Fitting a helical minibinder to a phage tail tube protein

This site posed a problem of mixed chemistry. Its strands and loops placed aromatic and aliphatic side chains among polar ones, so a binder had to cover greasy surface without leaving hydrogen-bonding groups stranded. The target was a phage major tail tube protein from Aliarcobacter, possibly just one domain of it, and the binder was a 90-residue helical miniprotein. All structures and binding outcomes here were computed, and none was measured.

Target sequence: MQNIKGHVNNHVTLYIEGMGFLGVGTFKTPDLVWKKAKFTGAAGEYERVYGAVEQLKASATIEVTNPIIYSSFANMDNASLTFATAINKENQDVTAERNVIKGSFDIKIDERKNGEIYKISLELSPQYWFQEVGGIPQVEIDMLGNIVKVQGRDILEKTRKALELF

Starting binder: SDIEEQAFDAYASKLGPDSAKLARKLFKKLMKKKKKGNIKKLKKLLKKIKKIRRKVVKNADDYSDEDYDNIILLLNVLIILAVIYIPELQ

Backbone model:
């Protein structure tokens, strides 16, 4: 049963390795989408998985007090950001969902008023995405290393081994 | 660090005086134990923060919706930071 007072807590904590806690906001995880190819058979067209995932995209809106995040922007494709949230269980216990994004991101800043918390919007272009819930890995995707792991299954292992023989 | 403390304080200042004082005290204890690398004390602090959170949830009717949301937000931040700082919980 969800807590009837208050709303579903969807706030995430932004943590950047080397900088620490920066603020809270919202985070949209990447979609998991297979690349597909179309084929024509006698009965018509059909699709099959082509063996790779589509480009990863993620986004966030974070309320911050300091533009220190520009230091991570300057890392170009080597930025590493952690978005973590607390997940309520029925027994009022709390676990954590942690998303580590490595790649690049674009920044949009809302109108600022001096000395106040302000909102930034991040459009993330992950080349690496790792998700863990309660200490248990759920997703690990490395676009450069051809790794797609979901629920502990290494989906591209045979493809990587076949390519290594050449 | 001073940047982290300023960020946390901006959210704590939305609380009433007693709650803000408690939240700031918990944050300072967390940063101190993280700096010393004392995992056993970090785990004890995490348990304390979770216990405080459960009490706030149980007594939710004693708070306005805004005060409740702000308190839970900060307690969740503290829990998340503690989890991040305790490697075996990652």
């Amino acid at each position: 049963m969800q807590n009837i007072k208050g709303h579903v807590n969807n706030h995430v904590t932004l943590y950047i390795e080397g900088m620490g806690f920066l603020g809270v906001g919202t985070f949209k995880t990447p979609d998991l989408v297979w690349k597909k190819a179309k084929f024509t058979g006698a009965a018509g067209e059909y699709e099959r998985v082509y063996g790779a995932v589509e480009q990863l995209k993620a986004s966030a809106t974070i309320e911050v007090t300091n533009p220190i995040i520009y230091s991570s922007f300057a890392n170009m494709d080597n930025a590493s950001l952690t978005f973590a949230t607390a997940i309520n269980k029925e027994n009022q216990d709390v676990t954590a969902e942690r998303n580590v994004i490595k790649g690049s991101f674009d920044i949009k800043i809302d109108e600022r008023k001096n000395g106040e918390i302000y909102k930034i919007s991040l459009e993330l272009s992950p080349q690496y995405w790792f998700q863990e819930v309660g200490g248990i890995p759920q997703v690990e995707i490395d676009m450069l290393g051809n790794i797609v792991k979901v629920q502990g299954r290494d989906i591209l292992e045979k493809t990587r081994k076949a390519l290594e023989l050449f | 660090s001073d940047i982290e403390e300023q960020a946390f304080d901006a959210y704590a200042s939305k609380l009433g005086p007693d709650s803000a004082k408690l939240a700031r005290k918990l944050f300072k204890k967390l940063m101190k134990k993280k700096k010393k690398g004392n995992i056993k004390k970090l785990k004890k602090l995490l348990k304390k923060i979770k216990k405080i959170r459960r009490k706030v949830v149980k007594n939710a009717d004693d708070y306005s919706d805004e005060d409740y949301d702000n308190i839970i937000l900060l307690l969740n931040v503290l829990i998340i930071l503690a989890v991040i700082y305790i490697p075996e919980l990652q």

In the starting model, the binder's first helix lay against target F21, V24 and I117, and its third reached target N88, Q92 and V94. The fourth ran across the strands bearing target Y15, F21 and A86. Each round edited the best design so far, the current lead.

In round one, K50F weakened the predicted association relative to the starting design. Binder K50, in the third helix, had only grazed target D93 and V94. The phenylalanine packed on V94, but binder R53 lost its own packing there, and the fourth helix lost contacts with target A86 and Y15. The ring may have displaced useful packing, and new contacts elsewhere apparently did not compensate. It was dropped.

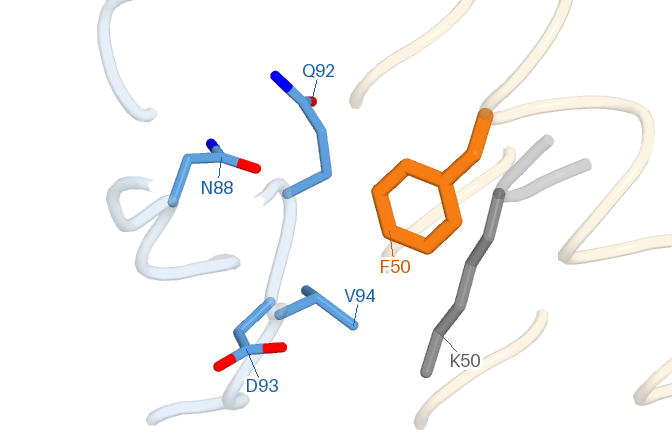
K50F near target N88, Q92, D93 and V94, with the old side chain gray, the new one orange and target residues blue. Only one of the repeated predictions is pictured each time, with dashes for its possible hydrogen bonds; only those that persist from model to model count as bonds in the text.

With I71V introduced in round two, binding was expected to stay about the same. Neither side chain at this fourth-helix position made steady contact with the target, so removing a methyl group probably mattered little. The lead was unchanged.

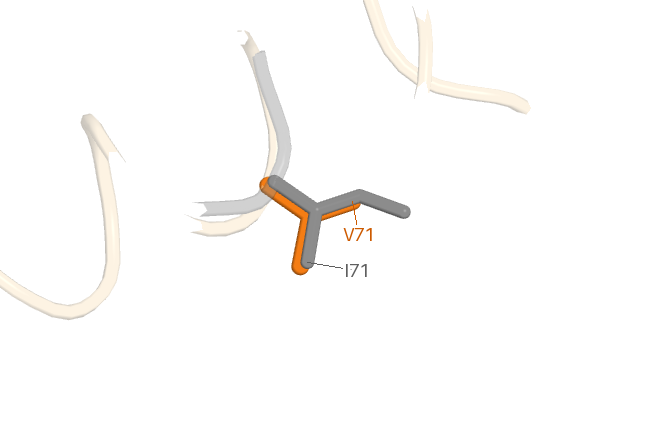
I71V, with no target residue close enough to be drawn.

For the binder carrying A7S in round three, the modelled association was favored over the current lead. The first-helix alanine had packed on target F21. Serine kept that contact and added a hydrogen bond to target T65, which suggested that a small hydroxyl suited this border between aromatic and polar surface. A7S was carried forward.

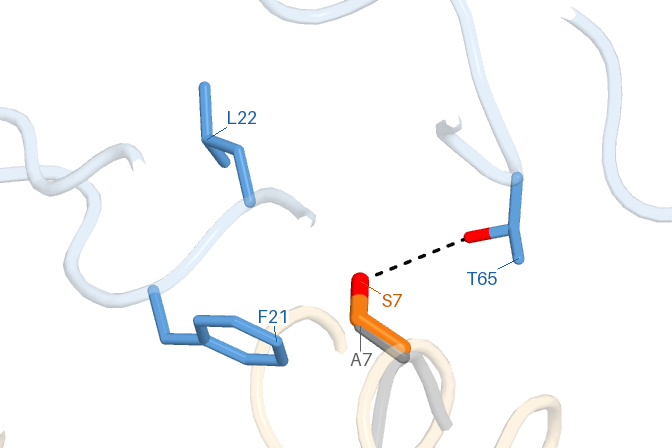
A7S beside target F21, L22 and T65.

Predicted affinity following S1A in round four turned out essentially unchanged. The binder's N-terminal serine had only brushed target M19, and alanine made no steady contact, so there seemed little to lose. Serine stayed.

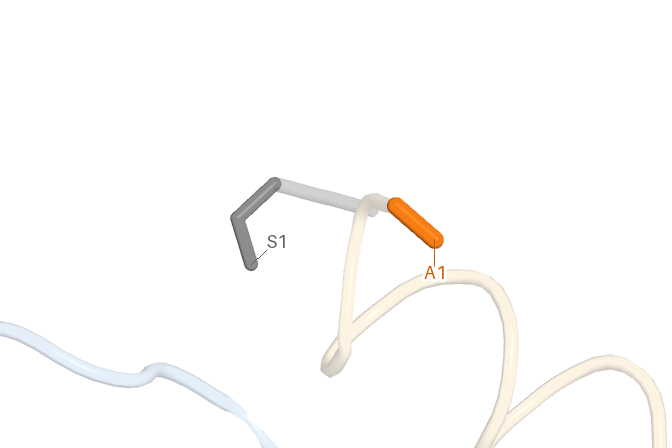
S1A, with the old binder laid onto the new pose and no target residue close enough to be drawn.

In round five, R54K+A60Q gave a computed interface likely equal to the current lead's. Both edits were in the third helix. Lysine kept the arginine's packing on target Q92 and also touched D93, while position 60 had no steady contact before or after. Binder Q90 picked up target R98, but the pair brought no clear advantage and was not kept.

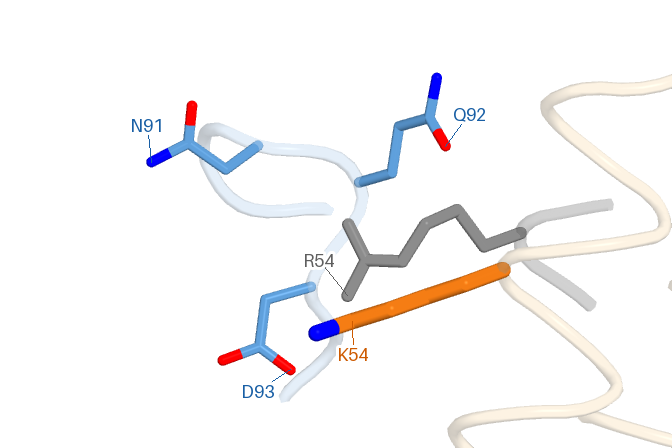
R54K beside target N91, Q92 and D93.

Under D61Y+L73W in round six, predicted affinity went down sharply. Binder D61, in the third helix, had lacked a steady contact, and tyrosine merely skimmed target Q2 and K5. In the fourth helix, tryptophan packed on target H11 and V24, just as leucine had. The contacts did not explain so large a fall. Extra bulk or the lost negative charge could have contributed, but neither edit was tried alone, and both were discarded.

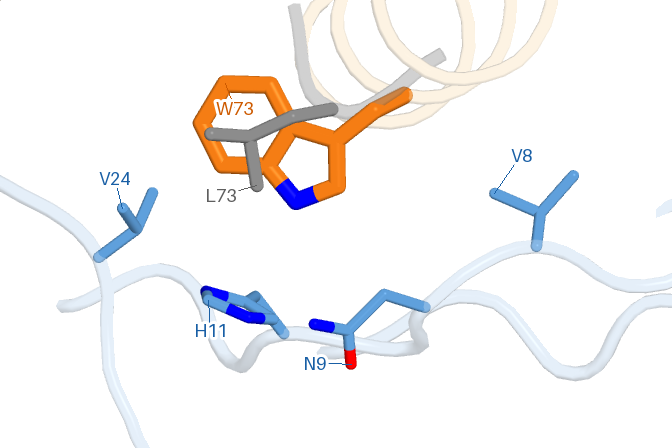
L73W among target V8, N9, H11 and V24.

Relative to the current lead, V83Y in round seven did not appreciably alter the predicted association. The fourth-helix valine had rested on target A96. Tyrosine kept that contact, extended to T95 and hydrogen-bonded to the V94 backbone, while binder K50 formed a salt bridge with target D93. There was evidently room for a ring, but the added contacts brought no clear gain, and valine stayed.

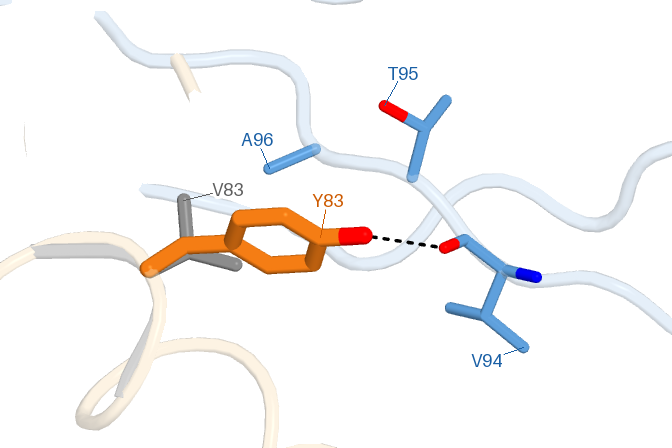
V83Y along target V94, T95 and A96.

With R53K in round eight, binding was expected to weaken. This third-helix arginine had hydrogen-bonded to target N88 and packed on V94, whereas lysine held no steady contact. Packing on target Q92, A86 and A96 was also lost. Since the charge was preserved, arginine's reach and flat, hydrogen-bonding guanidinium group were probably what counted. R53 was retained.

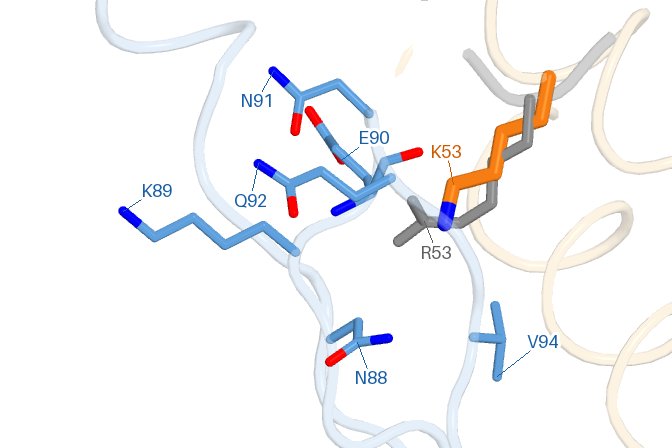
R53K near target N88, Q92, V94 and their loop neighbors.

For the binder carrying E4Q in round nine, the computed association was favored over the current lead. In the first helix, both side chains packed on target G20 and F21 and hydrogen-bonded to the F21 backbone. The differences lay elsewhere: binder R53 bonded to target N10, binder V57 packed on target V8, and binder Y68 bonded to the target's H7 backbone, while some fourth-helix packing disappeared. The local contacts did not explain the gain, which may have reflected a small shift in pose. E4Q joined the lead.

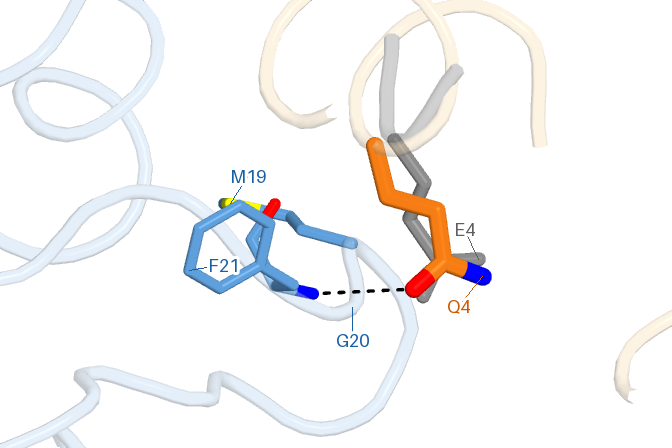
E4Q beside target M19, G20 and F21.

Predicted affinity following V57I+P87S in round ten turned out higher. In the third helix, isoleucine kept valine's contacts with target V8 and Q92 and also reached G6. In the fourth, serine hydrogen-bonded to target R98 where proline had made no steady contact, and neighboring binder E88 bonded to target Y15. Fuller packing, a new hydroxyl and relief of proline's backbone constraint were all plausible causes, and neither edit could be credited alone. Both were carried forward.

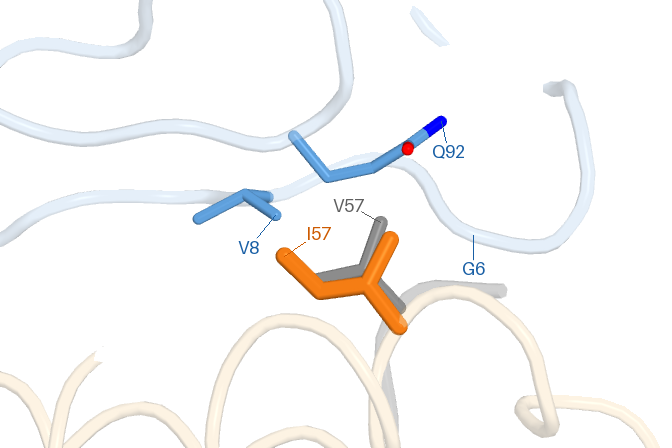
V57I against target G6, V8 and Q92.

In round eleven, I72M gave a modelled interface likely on a level with the current lead's. The fourth-helix isoleucine had hardly reached target V8. The longer methionine packed on it, but binder I57 lost target G6, so one contact may simply have been traded for another. The edit was not kept.

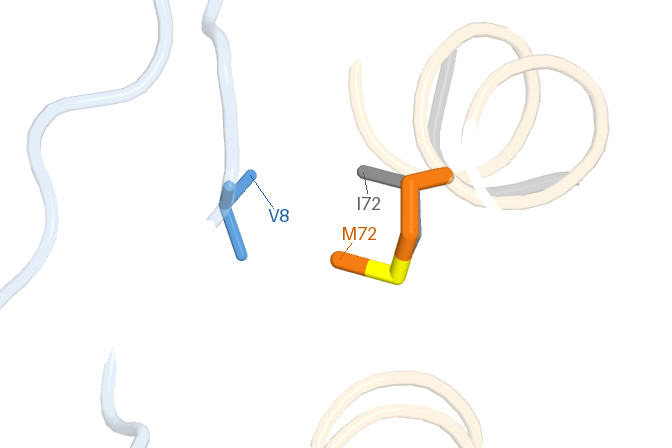
I72M next to target V8.

Under V77A+I79P in round twelve, predicted affinity fell steeply. Both edits were in the fourth helix. Valine had packed on target F21, while alanine only grazed F21 and T13. Proline touched target V94 more than isoleucine had, but it lacks the backbone NH that a helix needs. Despite some new packing, binder K50, K58 and Y68 lost contacts with target V94, Q92 and G6, respectively. A cavity, a distorted helix or both could have been responsible. The pair was dropped.

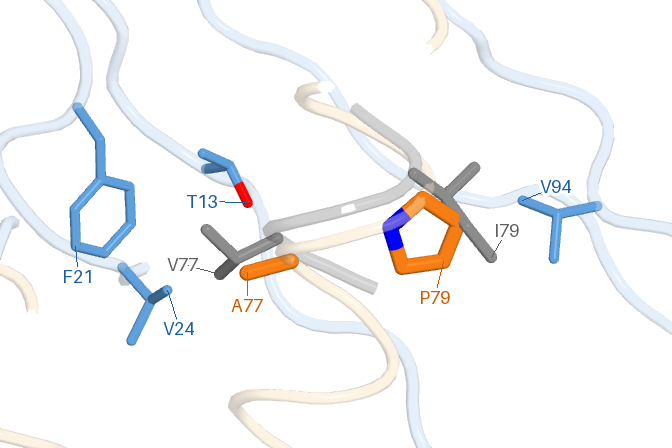
V77A+I79P with target T13, F21, V24 and V94.

Relative to the current lead, Y11A in round thirteen weakened the predicted association. This first-helix tyrosine had packed on target F21, V24 and I117 and hydrogen-bonded to the E63 backbone. Alanine did none of that, and new packing of binder A10 on target T65 did not make up the difference. The spot appeared to suit a large ring with a polar tip, and tyrosine stayed.

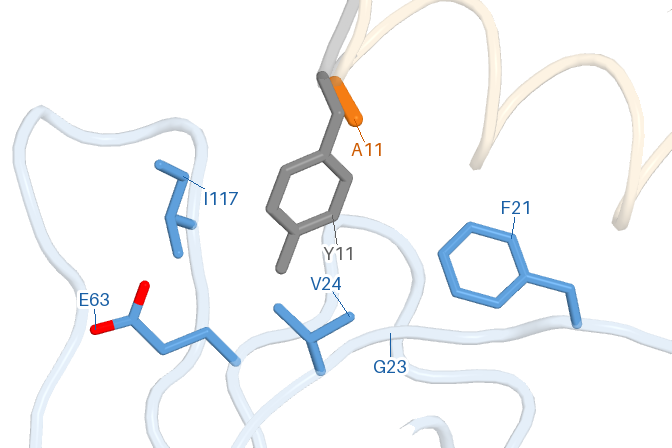
Y11A amid target F21, G23, V24, E63 and I117.

With G16S in round fourteen, binding was expected to remain much the same. Neither residue in this binder loop contacted the target steadily, although binder A10 again gained packing on target T65. The lead kept its glycine.

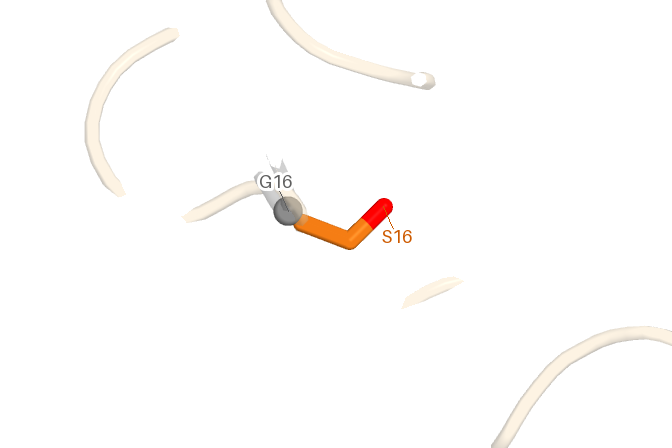
G16S, with no target residue near enough to be drawn.

For the binder carrying Q4E in round fifteen, the predicted association was on par with the current lead. Restoring glutamate preserved the contacts with target G20 and F21, including the backbone hydrogen bond, and binder E88 gained packing on target Y15. Glutamine's earlier advantage therefore seemed to depend on the surrounding design, with no general need for a neutral residue here. Q4 remained.

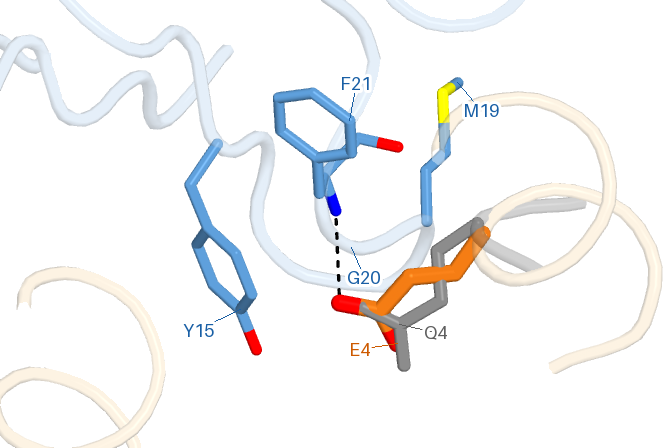
Q4E near target Y15, M19, G20 and F21.

The best design overall was the lead from round ten, carrying E4Q+A7S+V57I+P87S. It had a confidently modelled interface and was predicted to bind far better than the starting design.

Final binder: SDIQEQSFDAYASKLGPDSAKLARKLFKKLMKKKKKGNIKKLKKLLKKIKKIRRKVIKNADDYSDEDYDNIILLLNVLIILAVIYISELQ

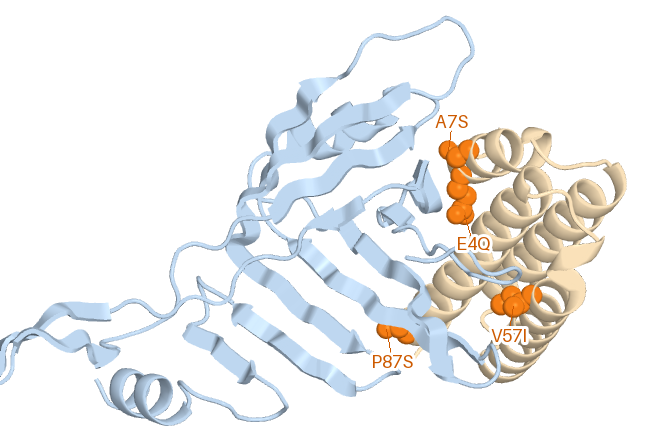
The whole final complex, with the target pale blue, the binder pale orange and side chains that differ from the start as orange spheres.

Taken together, the predictions favored hydrophobic cover for the target's strands, with hydrogen bonds around it. Single edits supported tyrosine at binder position 11 against target F21, V24 and I117, arginine at 53 toward target N88 and V94, and serine at 7 beside target F21. Position 4 accepted glutamine or glutamate. Isoleucine at 57 near target V8 and serine at 87 near target R98 were favored as a pair. In the models, binder F8, V77 and L81 also covered target F21, binder I84 and Y85 covered target Y15, and binder I80 lay on target T13, A84 and T85, though none was edited alone.

The predictions argued against phenylalanine at binder position 50, lysine at 53 and alanine at 11, and strongly against the pairs D61Y+L73W and V77A+I79P. Larger side chains at 72 or 83 added local contacts without predicted benefit, so this target seemed to reward preserving the existing anchors and making modest changes around them.